# Side-chain preferences of a minibinder against a Vibrio zinc ribbon protein

The target is a TFIIB-type zinc ribbon-containing protein from Vibrio, and the sequence used here may be one domain of it. Its binding site combines strands and loops near the N-terminus with a helix rich in lysine and arginine.

Target sequence: MEIVTKECFICSLASSAFEIDHNNGFDVSCSSCGRYAMTHSVVDNLTNARRKEIKALLRKAKDKQGYYYISQNVKKELEPVWVDKT

Starting minibinder, 93 residues: NEELRQEILAIANEAEDALAERGLEDLADKLFDTNMAVAAVISFEHPGTLAELKKDLKTLISGLETIRKLAKTDDDKAVVDEYIAKQEKAKNN

This is the structural model for those sequences.
């Protein structure tokens, strides 16, 4: 999949993104939020409250080697998983 | 118009991040609410008019002025004033 320009799902700034997990999610690089991955199910259920929660999580990832992969469970609770940089 | 939209949202997000970095998370959260309200109205995929963007910029500046009044120290107020000045400069471009 090619890298495309897409609005950051969190802050709406133009970002670079590509599809992952057989089109089940996105890997996003945003100048404000940093790098994160997010499943389609999380994207489809985003609210402003969830964006605020995710932004707070992403601020804690600043200057660390890796990124959060953000999915949700069957109860639609966010399940962030830290992915180490190789 | 897309260049202006990206500039004002970038400044708004930088201000939000600066407040959070200083430990002012309650103020950052309040600013986030304003920033998201503006972002939801105009998106990359739904371009707005210049008049709409200037209205949105006034909203962003008003939000920053509210944060400035709530900031307790002169140093915190000065950080907010930096971002107000950046938004005012963008308004005149």

Helix 1 of the binder runs from the target's strand residues Glu7, Leu13 and Ala14 to Lys55 and Arg59 on the basic helix. Binder helix 2 faces the target's Arg51, Lys52 and Lys55, and the loop after it lies against the target's Thr5 and Glu7. All structures and outcomes reflect how a prediction model sees this interface, and none is a laboratory measurement. Each mutant is made from and compared with the baseline, the best design so far, and a mutation is carried forward only if it improves on that design.

## Helix 1 and the binder loop

N13S, in helix 1, is predicted to be tolerated. Asn13 rests against the target's Cys11 and Leu13, whereas the shorter serine forms a hydrogen bond with target Ser32. Binder Gln6 also stops packing against target Ala14. The polar contact may offset the lost packing, and the starting design remains the baseline.

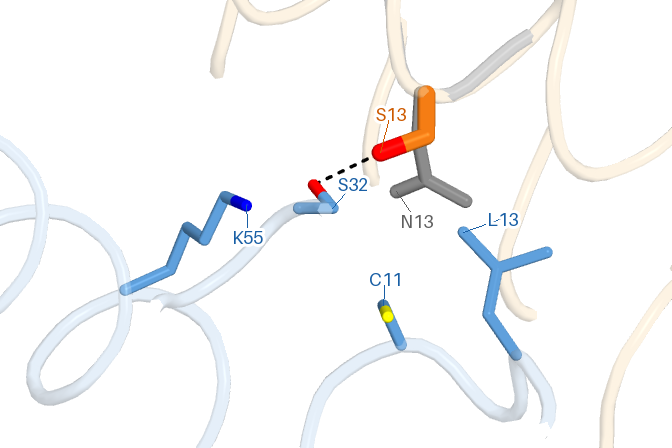
N13S is shown with the old side chain in gray, the new one in orange, and target Cys11, Leu13, Ser32 and Lys55 in blue. Throughout, dashed lines are the polar contacts of just the one model drawn; a bond that most other predictions lack is treated as absent in the text.

In the binder loop, F44W leaves predicted binding about the same. Phe44 lies against target Thr5 and Glu7 and makes a backbone hydrogen bond to Glu7. Tryptophan contacts Lys6 and Glu7 without that bond, while binder Gln6 gains contact with target Leu13. The larger ring appears to trade one set of contacts for an equivalent one.

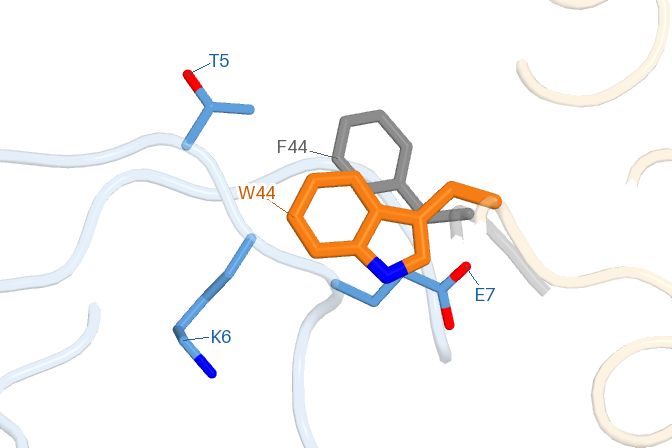
F44W is shown beside target Thr5, Lys6 and Glu7.

## The helical bundle and its loop

K55E, in binder helix 3, is expected neither to help nor to hurt. Neither lysine nor glutamate makes a lasting contact with the target from this position, which probably explains why reversing the charge matters so little.

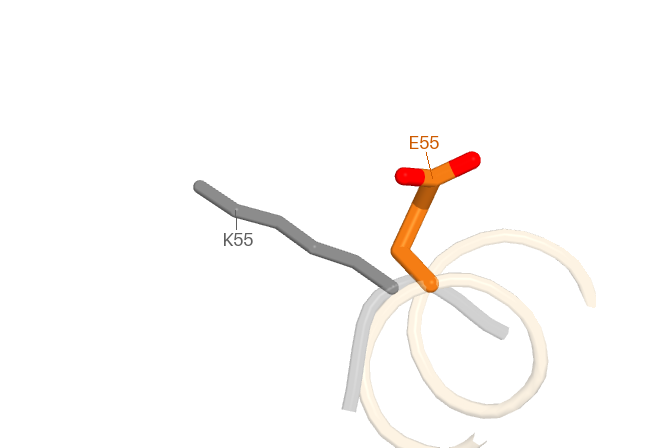
K55E is shown on the binder, with no target residue near enough to draw.

By the model, the helix 2 mutant F32T is about as likely to bind as the baseline. Phe32 lies across target Arg51, Lys52 and Lys55, but the small threonine only grazes Lys52 and Arg59. The salt bridges from binder Arg5 to target Glu7 and from binder Asp17 to target Lys55 also disappear. New helix 1 contacts with target Ser12 and Leu13 may compensate.

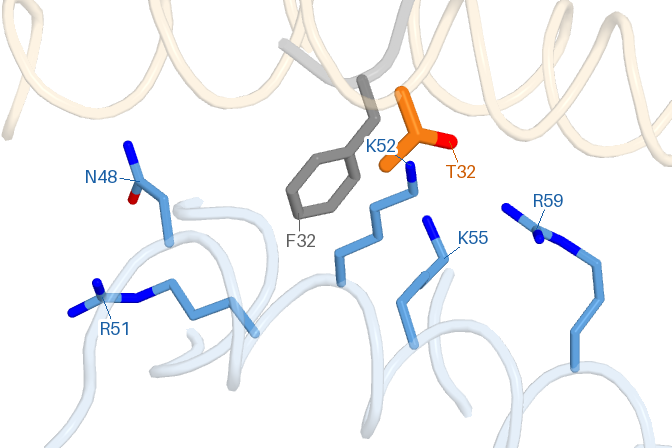
F32T faces target Asn48, Arg51, Lys52, Lys55 and Arg59.

L9M has no clear effect on predicted affinity. Leucine and methionine both only brush target Leu13 from this helix 1 position, so one hydrophobic side chain seems to stand in for the other. Neighbouring binder Ala10 gains contact with Leu13, without evident benefit.

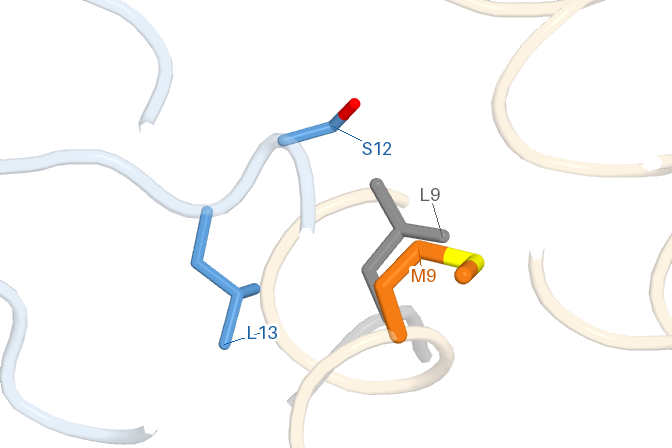
L9M is shown near target Ser12 and Leu13.

The loop mutation F44R is predicted to be tolerated. Arginine keeps no stable contact with the target, losing both the packing against Thr5 and Glu7 and the backbone hydrogen bond. The contacts do not explain why this loss carries no penalty.

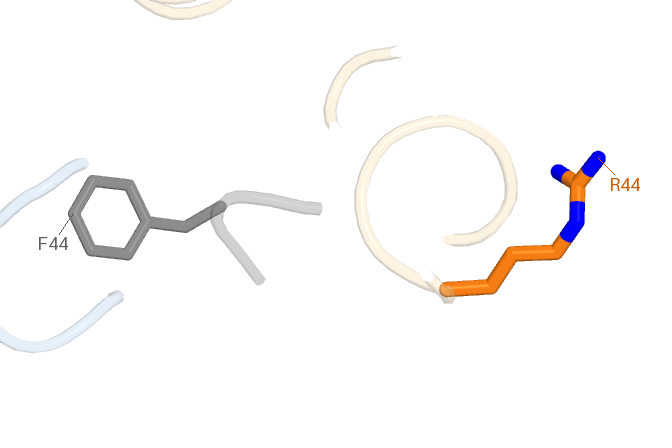
F44R is shown with the old binder overlaid on the new pose and no target residue within drawing range.

Predicted binding is also essentially unchanged by D17G in helix 1. Asp17 forms a hydrogen bond with target Ser32 and salt bridges with Lys55 and Arg59. Glycine makes none of these, and binder Ala20 loses contact with Arg59. However, binder Glu16 now pairs with target Lys55, and binder Phe32 and Asp33 gain packing against target Ile10 and Lys52, respectively. The binder's acidic residues may partly cover for one another.

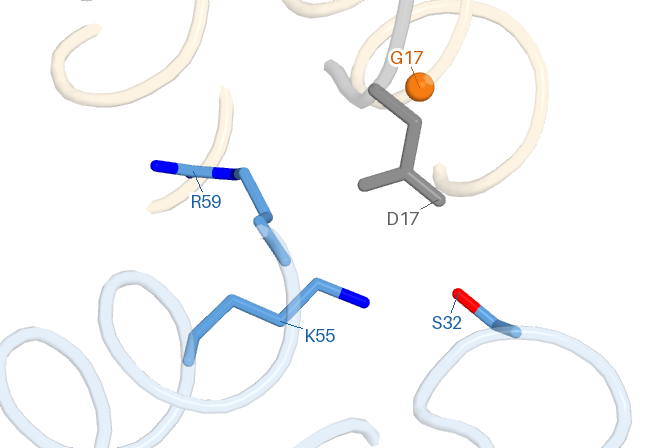
D17G is shown opposite target Ser32, Lys55 and Arg59.

E16D, one position earlier, is expected to leave affinity where it is. Aspartate is one methylene shorter than glutamate but still forms the salt bridge with target Arg59, suggesting that the long, flexible arginine accommodates either acid.

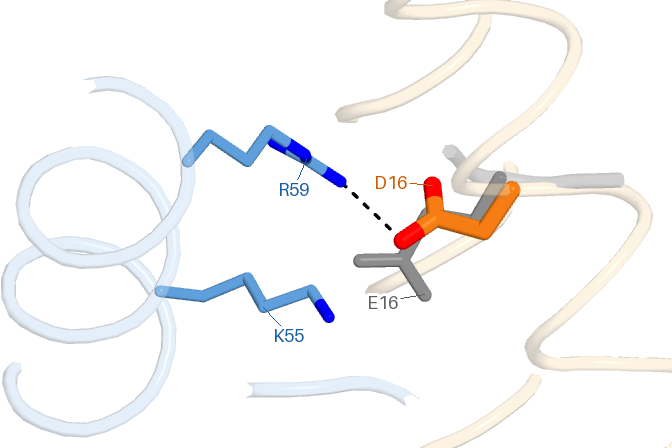
E16D is shown with target Lys55 and Arg59.

A39I, in helix 2, is predicted to be neutral. Alanine has only marginal contact with target Ser12, and the bulkier isoleucine still merely skims Cys11 and Ser12. Binder Leu9 gains contact with Ser12, but the added bulk at position 39 apparently finds little surface to cover.

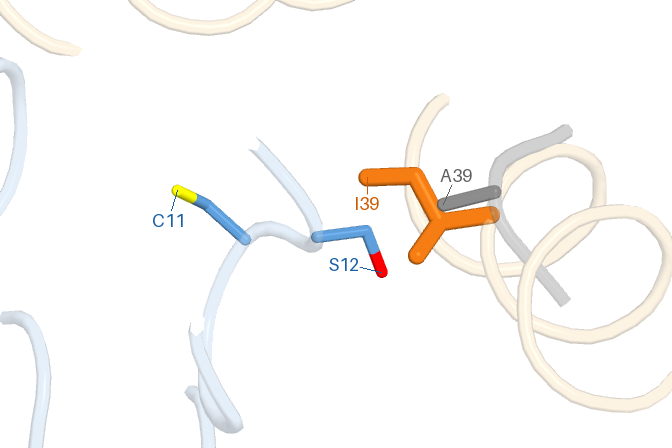
A39I is shown next to target Cys11 and Ser12.

With D29N, also in helix 2, predicted binding is neither stronger nor weaker. Aspartate and the similarly shaped asparagine both rest against target Lys52, so this contact does not seem to need a negative charge. The baseline is still the starting design.

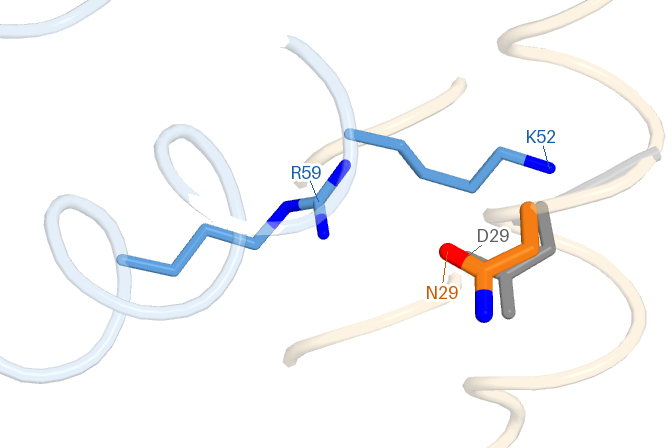
D29N is shown alongside target Lys52 and Arg59.

F44M makes predicted binding stronger, and this mutant becomes the baseline. Methionine keeps the loop's backbone hydrogen bond to target Glu7 and its packing against Thr5 and Glu7, while also reaching Lys6 and Ala14. In helix 1, Gln6 and Ala10 settle against target Leu13, and Arg5 exchanges its salt bridge with Glu7 for a hydrogen bond to the backbone of target Ser12. A flexible, nonpolar chain plausibly follows the strand surface better than a rigid ring or a charged arginine.

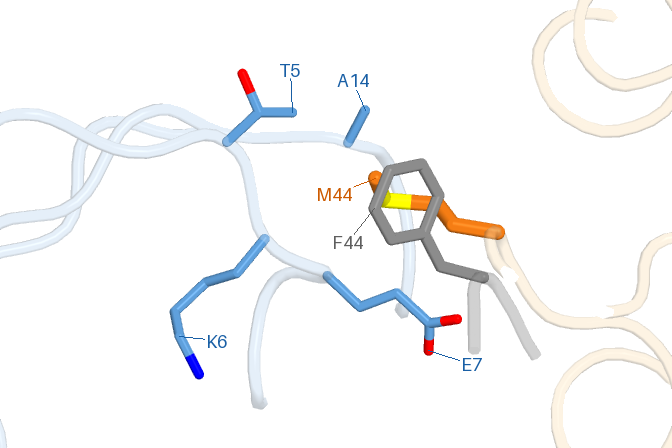
F44M is shown among target Thr5, Lys6, Glu7 and Ala14.

## Helix 2 and the target's basic helix

Added to the Met44 baseline, M36Y is predicted to be tolerated but brings no advantage. In this baseline, Met36 contacts target Cys11, whereas tyrosine lies against target Arg51 and forms a hydrogen bond with it. Binder Gln6 and Met44 lose their respective contacts with target Leu13 and Lys6, which may cancel any gain. Met36 stays.

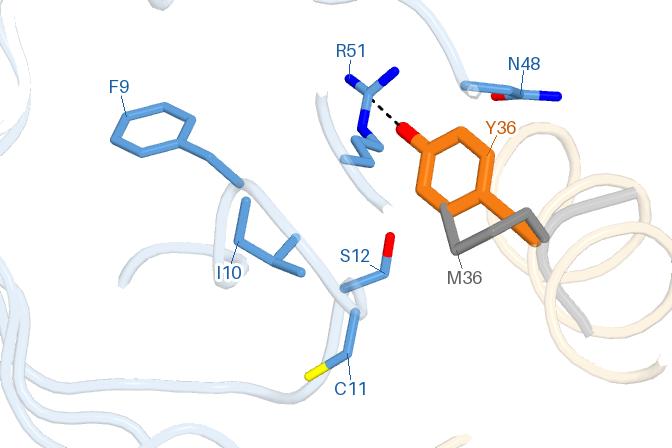
M36Y is shown with nearby target residues, including Cys11, Asn48 and Arg51.

F32M is expected to enhance affinity and joins F44M in the baseline. Before the mutation, Phe32 contacts target Arg51 and Lys52. Methionine reaches Lys55 as well, and binder Met36 now lies against Arg51 and Lys52. Although lysine and arginine have charged tips, their hydrocarbon stems offer a nonpolar surface. Methionine may fit among these stems more readily than phenylalanine, while providing the reach that threonine lacks.

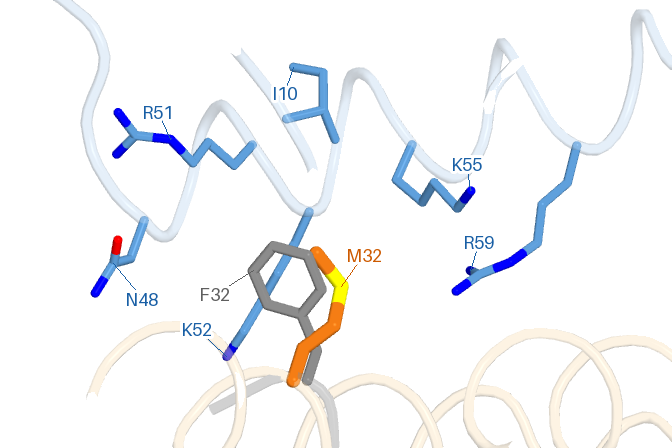
F32M is shown against a target surface that includes Arg51, Lys52 and Lys55.

## Along the target's strands

E2F, at the beginning of helix 1, is predicted to be advantageous and is carried forward with both methionines. Glu2 hardly reaches target Ala14, whereas phenylalanine packs against it. Binder Arg5 also regains its salt bridge with target Glu7, and binder Leu9 closes onto target Leu13. The alanine methyl group is probably a better partner for an aromatic ring than for a carboxylate.

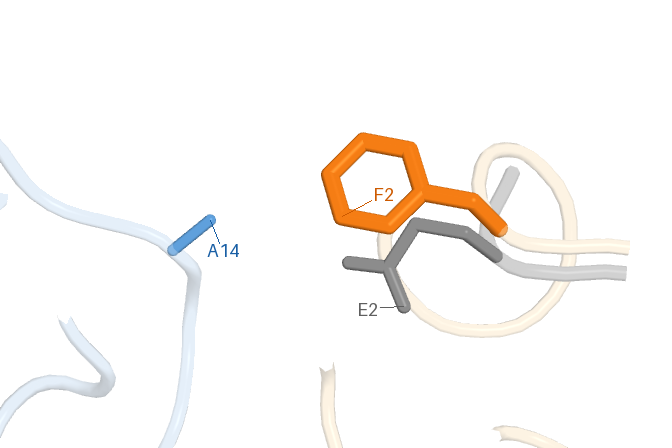
E2F is shown beside target Ala14.

Against this new baseline, M44V weakens predicted binding and is not kept. Valine preserves the backbone hydrogen bond and packing with target Glu7, but loses Thr5, Lys6 and Ala14. Binder Glu45 also comes close to Glu7, placing like charges together. The short, branched side chain seems unable to span the surface that methionine covers, and repulsion may add to the cost.

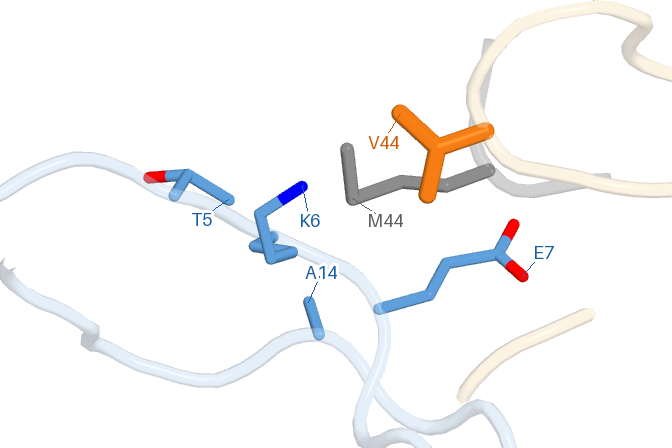
M44V is shown with target Thr5, Lys6, Glu7 and Ala14.

M44E is expected to hurt, so Met44 remains. Glutamate holds none of methionine's contacts, perhaps because an acid is poorly suited to a position beside target Glu7. Helix 1 also loses the contacts of Phe2 with target Ala14, Arg5 with the target Ser12 backbone, and Leu9 with target Leu13. A new hydrogen bond from binder Gln6 to the Ala14 backbone appears insufficient to compensate. Arginine at position 44 loses contact without a penalty, but it is compared with phenylalanine, the less favorable starting point.

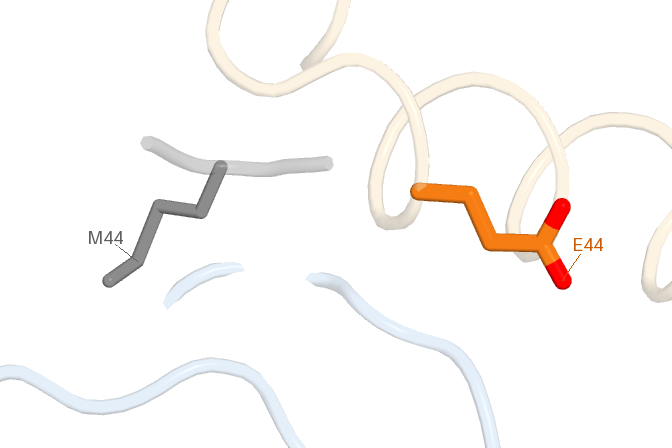
M44E is shown with the old binder superimposed on the new pose and no target residue close enough to draw.

N13S, now tested alongside Phe2, Met32 and Met44, again leaves predicted binding about level. Serine gives up asparagine's contact with target Cys11 for a hydrogen bond to target Ser32. The exchange appears even in both backgrounds, and Asn13 is retained.

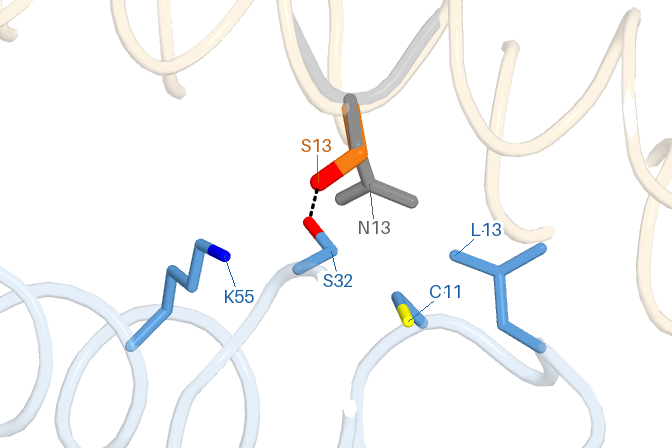
N13S is shown near target Cys11, Leu13, Ser32 and Lys55.

The helix 1 mutant A10E is no more or less likely to bind, by the model, and is not carried forward. Alanine and glutamate both contact target Leu13. The carbons nearest the backbone may supply this packing, leaving the carboxylate free to face solvent.

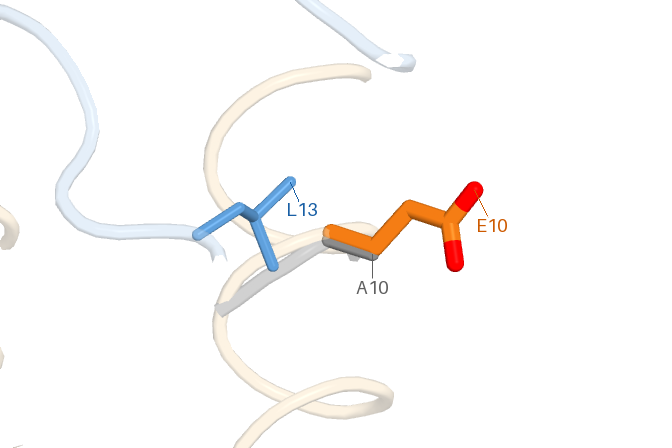
A10E is shown next to target Leu13.

## The interface as a whole

The best design combines E2F, F32M and F44M. Its predicted binding is far stronger than that of the starting design, and its interface is modelled with confidence.

Final sequence: NFELRQEILAIANEAEDALAERGLEDLADKLMDTNMAVAAVISMEHPGTLAELKKDLKTLISGLETIRKLAKTDDDKAVVDEYIAKQEKAKNN

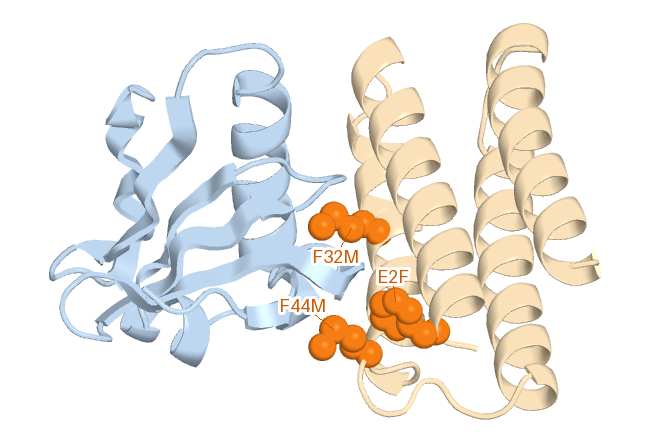
The final complex is shown with the target in pale blue, the binder in pale orange, and side chains that differ from the start as orange spheres.

The predictions favor nonpolar side chains with enough reach at both ends of the site. On the target's strands, binder Met44 spans Thr5, Lys6, Glu7 and Ala14 while its backbone bonds to Glu7, and binder Phe2 adds packing against Ala14. Binder Arg5 engages target Glu7 and Ser12, and binder Gln6, Leu9 and Ala10 gather around target Leu13. On the basic helix, the preferred residue at binder position 32 is a flexible methionine lying along target Arg51, Lys52 and Lys55, supported by binder Met36. The binder's Glu16, Asp17 and Asp33 supply complementary charge, although Asp17 can be removed on its own without a predicted cost.

Binder positions 9, 10, 13, 16, 29, 36, 39 and 55 accept the substitutions tried but gain nothing from them. Aromatic bulk at positions 32 and 44 is less favorable than methionine. The clearest thing to avoid, by the model, is replacing Met44 with a short, branched residue or an acidic one.